# An antibody Fv against a Bacteroidota Hpt domain

The target was an Hpt domain-containing protein from Bacteroidota, possibly a single domain of a longer chain. Its site comprised a short acidic loop and the helical surface beside it, where hydrophobic side chains lie among charged ones.

Target: MEINYKLYRIREMAEGDEDFVKELVSAFLQEIPEDMFHLKEAVLEFNNTQIKYYAHKMKPTIDLFETGLLEDIIELEKMGNSTGNNSEIQTIFLKVITQLELVIAEMKLDFNIA

Starting Fv: VH: EVQLVQSGPELKKPGASVKVSCKASGYTFTKHHMNWVRQAPGQGLEWMGWINTGTGKPTYADDFKGRFVFSLDTSVSTAYLQISSLKAEDTAVYYCERSFGSNNWGQGTLVTVSS VL: DIQVTQSPSSLSASVGDRVTITCITSTDGISLLNWYQQKPGKVPKLLISGANTLQPGVPSRFSGSGSGTDFTLTISSLQPEDVATYYCLQRYGRLSTFGQGTKVEIK

Modelled complex:
Amino acid sequence: MEINYKLYRIREMAEGDEDFVKELVSAFLQEIPEDMFHLKEAVLEFNNTQIKYYAHKMKPTIDLFETGLLEDIIELEKMGNSTGNNSEIQTIFLKVITQLELVIAEMKLDFNIA
Amino acid sequence: EVQLVQSGPELKKPGASVKVSCKASGYTFTKHHMNWVRQAPGQGLEWMGWINTGTGKPTYADDFKGRFVFSLDTSVSTAYLQISSLKAEDTAVYYCERSFGSNNWGQGTLVTVSS
Amino acid sequence: DIQVTQSPSSLSASVGDRVTITCITSTDGISLLNWYQQKPGKVPKLLISGANTLQPGVPSRFSGSGSGTDFTLTISSLQPEDVATYYCLQRYGRLSTFGQGTKVEIK
């Protein structure tokens, strides 16, 4: 449990309030899949502006849940700022999406969510 | 079954102090933190802060750092709000609320500050 | 520093109308947003937690949506008993902030 993500920072903020932890996990599972969908569309369309936007939007959540993807999401955001290499964008995007899919699956199992 | 019962209304003069109590029942008091919320007459809700019922550590919203003090007596499952150096603008209903996704509010305590 | 802007501050609608109330937040990242109903002289009542989770006993005409910074409470068909002031509450980290409220009246 908590292999692909960590709740240490969240549990420190919650100070033993498990309902708060559950609500934040539920919010992750509502928001992140939608952001992943839009990021995928942006990458498939070579839309660097939208890549920057969704990478920026996801960044605080990716960090808060300690997914190990902070450097990757920062790099993806930077590539959206400039004329980046499409091959590099796709490589980082695939790493981010693959890891987030593992995080989502693990969270659903850990919190008994379908 | 979960109940939060607050102390009765208070009429105070400017400069006095008041202590509002919020007695909890129907759950393990130290496992759920306590929020305090203010509502001045005809105004909206203001979140004042919360207290960790396990440790007694308070967190205050910026506007409530100073004259407002949260405390506990865990032996009687009770949270307290103390307001010192009362001002007319402290006139309000003060609510306690059990935190996070629960719908458990005290009935409110009207504090009136009038010269 | 959490800021929450709720709109409109008041509205008047007919029975059966669709009513929409919005909250816009100033936070970065994931946050929790709750919706409360307060009838005159009553304590607030939680309607929706976590932006879209309807609380037990709340009529299905109430719904919540939104993510990021834009959140919406919708009443699909306004009823006379829905006359109240509605508040959003955002929690971010250890701090929370209420919107200023939306007073809903029947024409």

Every structure and outcome here was predicted by a model, and none was measured. Numbering runs sequentially along each chain. Each step tested one mutation against the incumbent, the best design up to that point.

## The helical face and the edge of the loop

The first step was light-chain L32N, and predicted affinity fell far below the incumbent's. The leucine had packed against target F20, E23 and L24, whereas the variant could not be placed reliably. A polar amide was probably a poor cover for this largely hydrophobic patch.

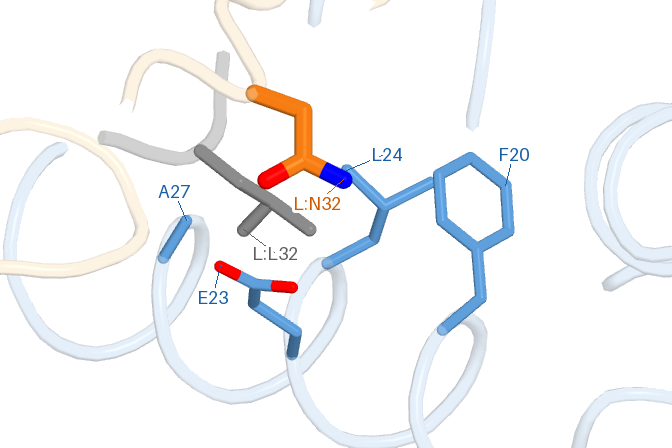
Light-chain L32N by target F20, E23, L24 and A27, with the old side chain gray, the new one orange and the target's residues blue. Here and below, any dashes link polar atoms that lie close in one sampled model; a bond that most other predictions lack is treated as absent in the text.

For light-chain G93K, the computed verdict was weaker binding. The glycine had only grazed target M13 and F20, and the lysine left the pose uncertain. Those slight contacts explain little, though a long, charged side chain may not have fitted there.

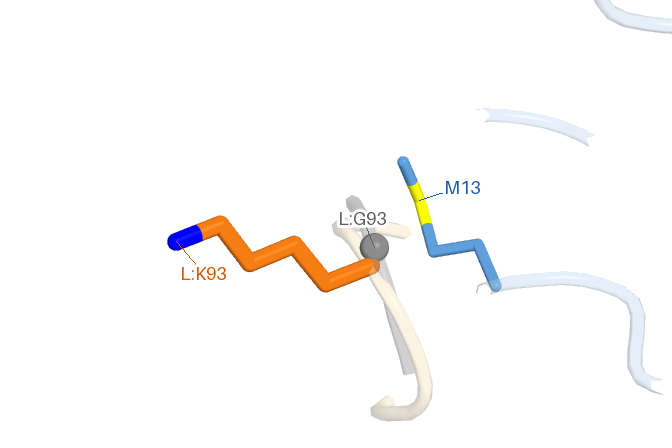
Light-chain G93K beside target M13.

The heavy-chain N52K mutant was expected to bind much less tightly. The asparagine had hydrogen-bonded to target E15. Lysine could in principle pair with that glutamate, but no dependable pose emerged, suggesting that reach and geometry mattered more than charge.

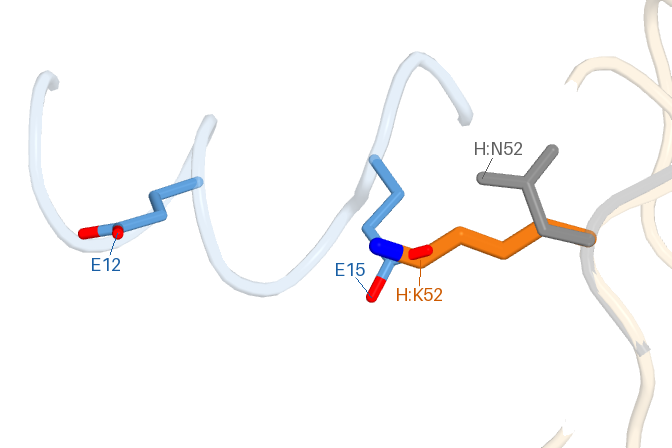
Heavy-chain N52K, laid onto the earlier design's pose, with target E12 and E15.

With light-chain R94S, predicted affinity dropped. The arginine had made a salt bridge to target E15 and a hydrogen bond to the backbone of E12. Serine has neither the charge nor the length to do the same, and the variant's placement was unreliable.

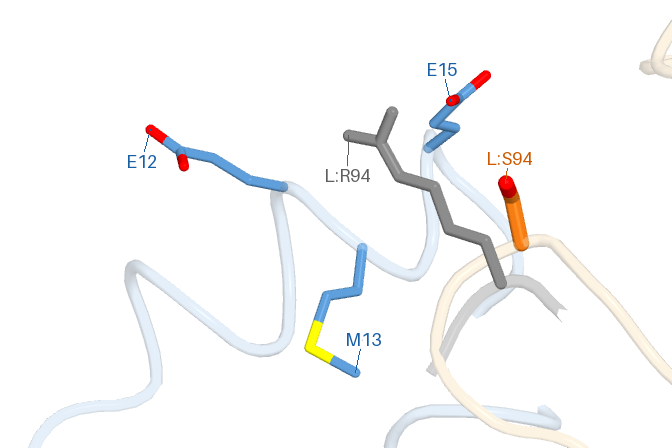
Light-chain R94S with target E12, M13 and E15.

Light-chain I30Y worsened predicted binding. The isoleucine had nestled against target A27, F28, T61 and F65, with its backbone hydrogen-bonded to T61. The model could not settle the tyrosine variant on the target, perhaps because the ring was too bulky for this niche.

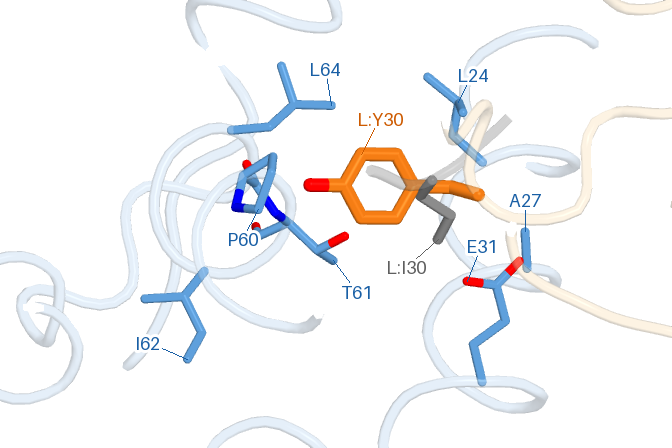
Light-chain I30Y, overlaid on the earlier design's pose, among target L24, A27, E31, P60, T61 and L64.

## The heavy-chain H2 and H3 loops

The heavy-chain K57S mutant was predicted to hold the target far more weakly. The lysine had formed a salt bridge with target E15, and with serine no trustworthy pose remained. That glutamate appeared to need a positive partner from each chain.

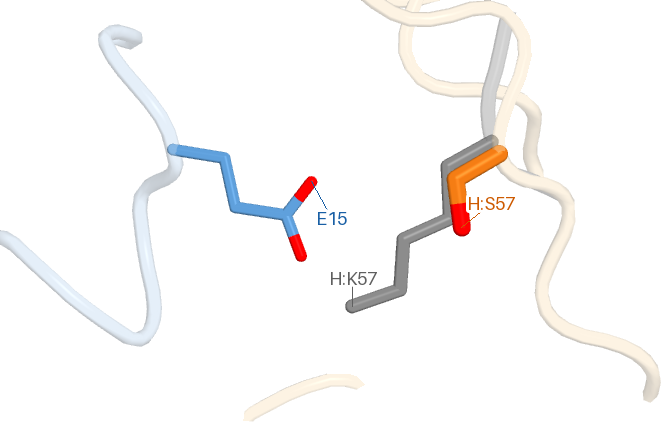
Heavy-chain K57S, superposed on the earlier design's pose, with target E15.

Heavy-chain G101Y lowered the modelled affinity. The glycine had just brushed target E23, and the variant's position was uncertain. The contacts give no clear cause, but tyrosine may have crowded the interface or disturbed a CDR-H3 conformation that relied on glycine.

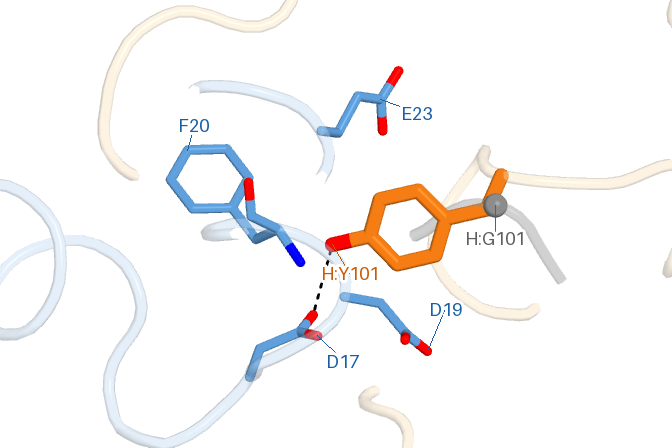
Heavy-chain G101Y near target D17, D19, F20 and E23.

The prediction for heavy-chain W50Y was poorer binding. The tryptophan had lain against target E15, while the tyrosine variant found no convincing pose. A single ring presumably gave the glutamate less support than the broad indole had.

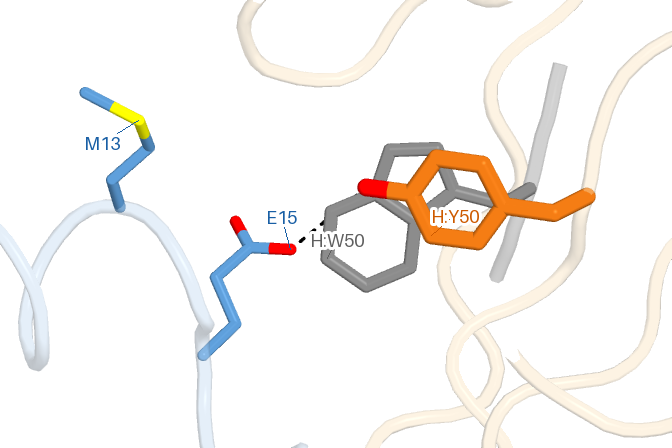
Heavy-chain W50Y with target M13 and E15.

At the same position, the heavy-chain W50H mutant was expected to bind less well than the incumbent. It too lacked a reliable pose in which to judge the packing on target E15. Both smaller aromatics therefore pointed to a need for tryptophan's surface area. The starting design remained the incumbent.

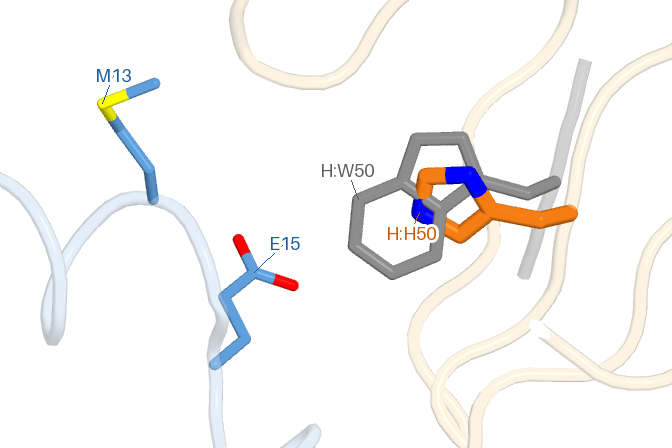
Heavy-chain W50H with target M13 and E15.

## Around the acidic loop

With heavy-chain H32N, predicted affinity rose. The histidine had scarcely reached target D19, but the asparagine hydrogen-bonded to both D17 and D19, its compact amide apparently well placed to donate to the aspartates. Elsewhere, heavy-chain F100 gained packing on D19, and light-chain S67 gained a hydrogen bond to the target's K57. This variant became the incumbent.

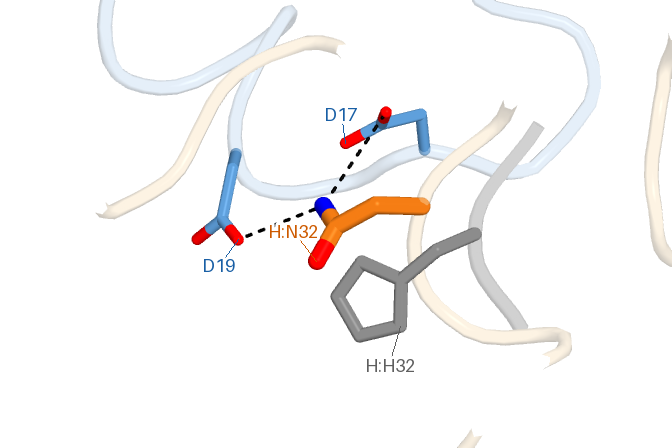
Heavy-chain H32N with target D17 and D19.

For light-chain R94N, the computed binding was far worse. In the new incumbent, the arginine both packed against target E15 and formed a salt bridge with it; the asparagine variant could not be positioned with confidence. As with serine, a short neutral side chain seemed unable to replace a long cationic one.

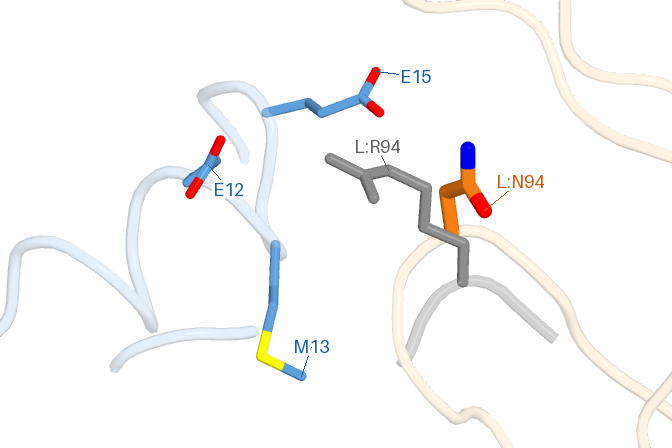
Light-chain R94N with target E12, M13 and E15.

The heavy-chain N52H mutant was expected to bind much more weakly. Asparagine's hydrogen bond to target E15 gave way to an unresolved pose. Histidine and lysine can both donate hydrogen bonds, but both are larger, so the position probably depended on the close fit of the small amide.

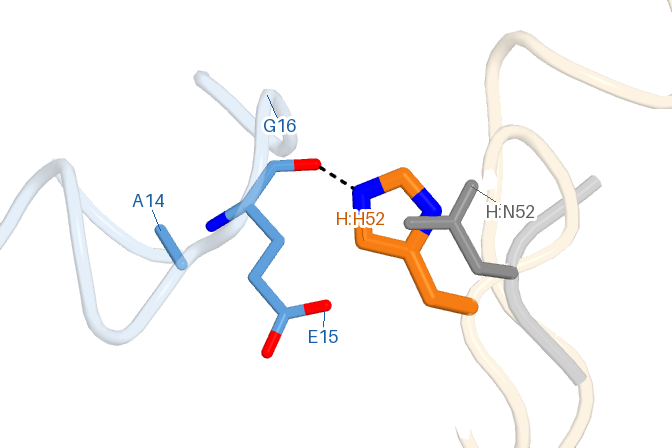
Heavy-chain N52H with target A14, E15 and G16.

Heavy-chain K31A lowered the predicted affinity. The lysine had lightly touched target G16, D17 and D19. Alanine kept only the first two, and heavy-chain F100 lost its packing on D17. Even without a salt bridge, a positive charge near the aspartates may have been useful.

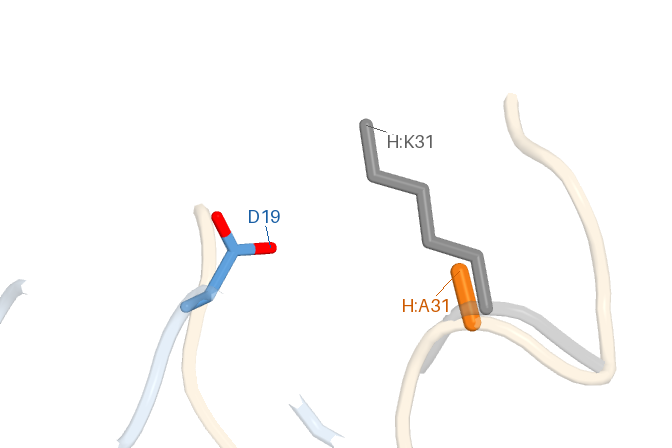
Heavy-chain K31A beside target D19.

## The light chain along the helix

Light-chain S31K improved predicted binding. The serine had skimmed target E31, and the lysine skimmed both A27 and E31. So small a change in contacts does not explain the gain, although longer-range attraction to the acidic surface is plausible. The mutation joined heavy-chain H32N in the incumbent.

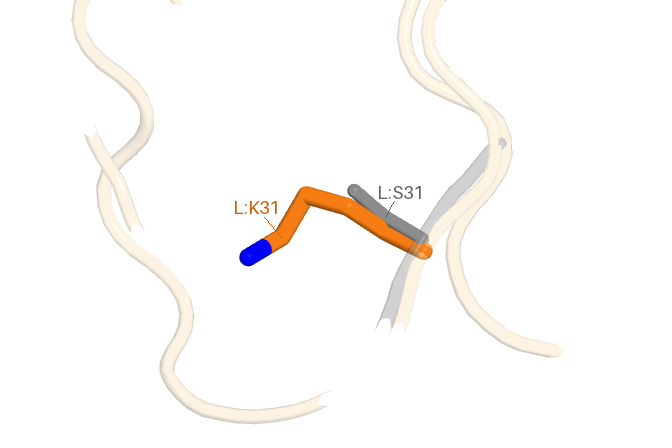
Light-chain S31K, with no target residue close enough to be drawn.

The light-chain G50R mutant was expected to bind more tightly than that incumbent. Glycine had made only glancing contact with target Q30. Arginine lay along E23, S26, A27 and Q30, formed a salt bridge with E23, and hydrogen-bonded to Q30 through both side chain and backbone. It seemed to fill unused space while bringing a complementary charge, and it was carried forward.

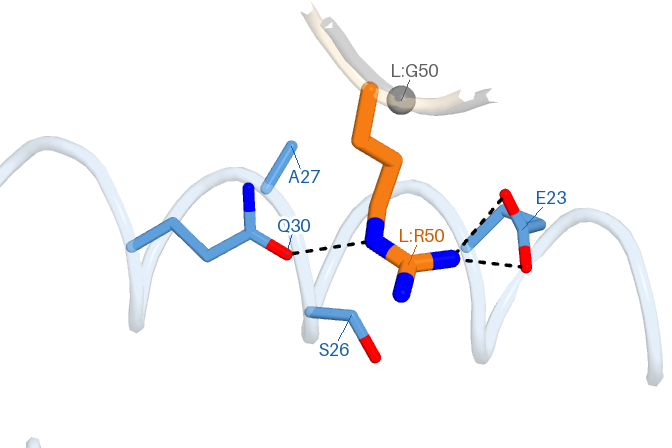
Light-chain G50R with target E23, S26, A27 and Q30.

## The heavy chain beside target D17 and F20

With heavy-chain F100G, modelled affinity sank sharply. The phenylalanine had packed on target D17, D19, F20 and E23, all of which glycine merely grazed. Heavy-chain S99 gained a hydrogen bond to D17, but heavy-chain K57 lost its salt bridge to E15, and light-chain R50 lost its packing and backbone hydrogen bond with Q30. Removing the ring apparently loosened the wider interface.

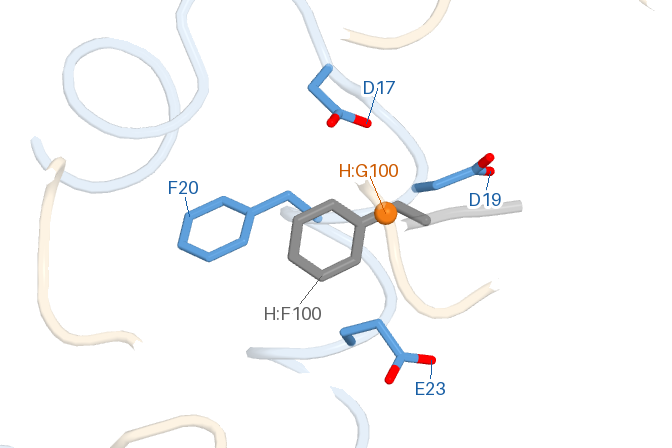
Heavy-chain F100G with target D17, D19, F20 and E23.

For heavy-chain F100P, the predicted verdict was weaker binding. Proline retained packing on target D19 and F20 but gave up that on D17 and E23. The loss was milder than with glycine, consistent with a position that rewarded side-chain coverage.

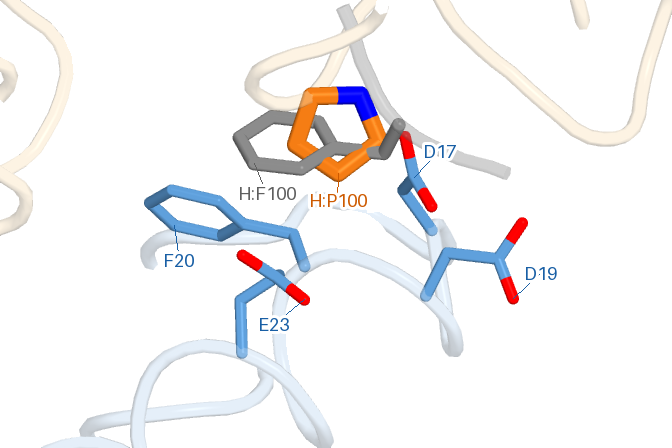
Heavy-chain F100P with target D17, D19, F20 and E23.

The heavy-chain H33R mutant was expected to bind far less tightly. The histidine had hydrogen-bonded to the backbone of target A14 and E15 and packed on E15 and D17. Arginine instead bonded to the backbone of M13 and A14, and made a salt bridge and a backbone hydrogen bond with D17. Heavy-chain S99 also bonded to D17, and light-chain R91 formed a salt bridge with E23. However, heavy-chain F100 lost its packing on D17, D19 and F20, which probably cost more than the new polar contacts returned.

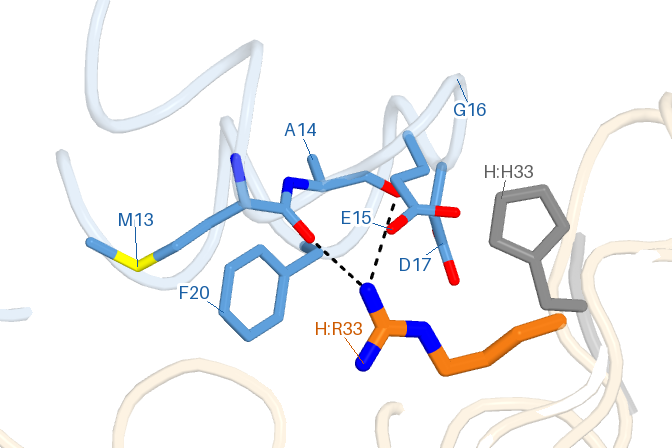
Heavy-chain H33R with target M13, A14, E15, G16, D17 and F20.

## The interface as a whole

The best design combined heavy-chain H32N with light-chain S31K and G50R. It was predicted to bind far better than the starting Fv, and its interface was modelled with confidence.

Final Fv: VH: EVQLVQSGPELKKPGASVKVSCKASGYTFTKNHMNWVRQAPGQGLEWMGWINTGTGKPTYADDFKGRFVFSLDTSVSTAYLQISSLKAEDTAVYYCERSFGSNNWGQGTLVTVSS VL: DIQVTQSPSSLSASVGDRVTITCITSTDGIKLLNWYQQKPGKVPKLLISRANTLQPGVPSRFSGSGSGTDFTLTISSLQPEDVATYYCLQRYGRLSTFGQGTKVEIK

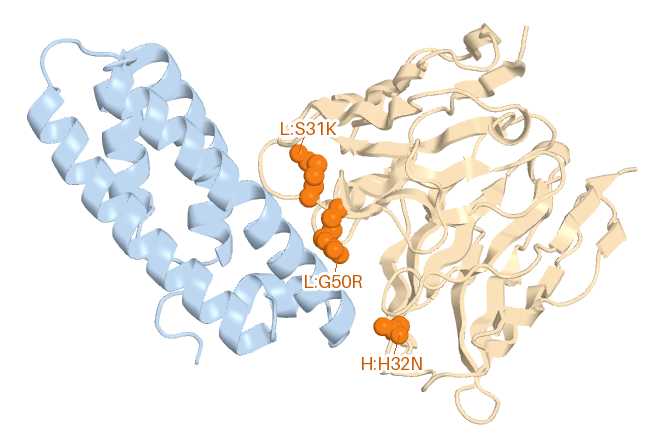
The whole final complex, with the target pale blue, the binder pale orange and the side chains that differ from the start as orange spheres.

The predictions favor enclosing target E15 with long positive side chains at heavy-chain 57 and light-chain 94, a tryptophan at heavy-chain 50 and a small amide at heavy-chain 52. Along the rest of that loop, they favor histidine at heavy-chain 33 for the backbone, and asparagine at heavy-chain 32 for D17 and D19, with lysine beside it at 31.

On the helices, they favor phenylalanine at heavy-chain 100 and leucine at light-chain 32 over target F20, and isoleucine at light-chain 30 against F28 and F65. The room for predicted improvement lay at positions that had hardly engaged the target: besides heavy-chain 32, arginine at light-chain 50 reached E23 and Q30, and lysine at light-chain 31 helped for less clear reasons.

The predictions argue against shortening the charged partners of E15, shrinking the aromatic contacts, making light-chain 32 polar, or putting bulk at light-chain 30, light-chain 93 or heavy-chain 101. Although the site is acidic, they favor extra positive charge only where it fits without displacing existing packing or hydrogen bonds.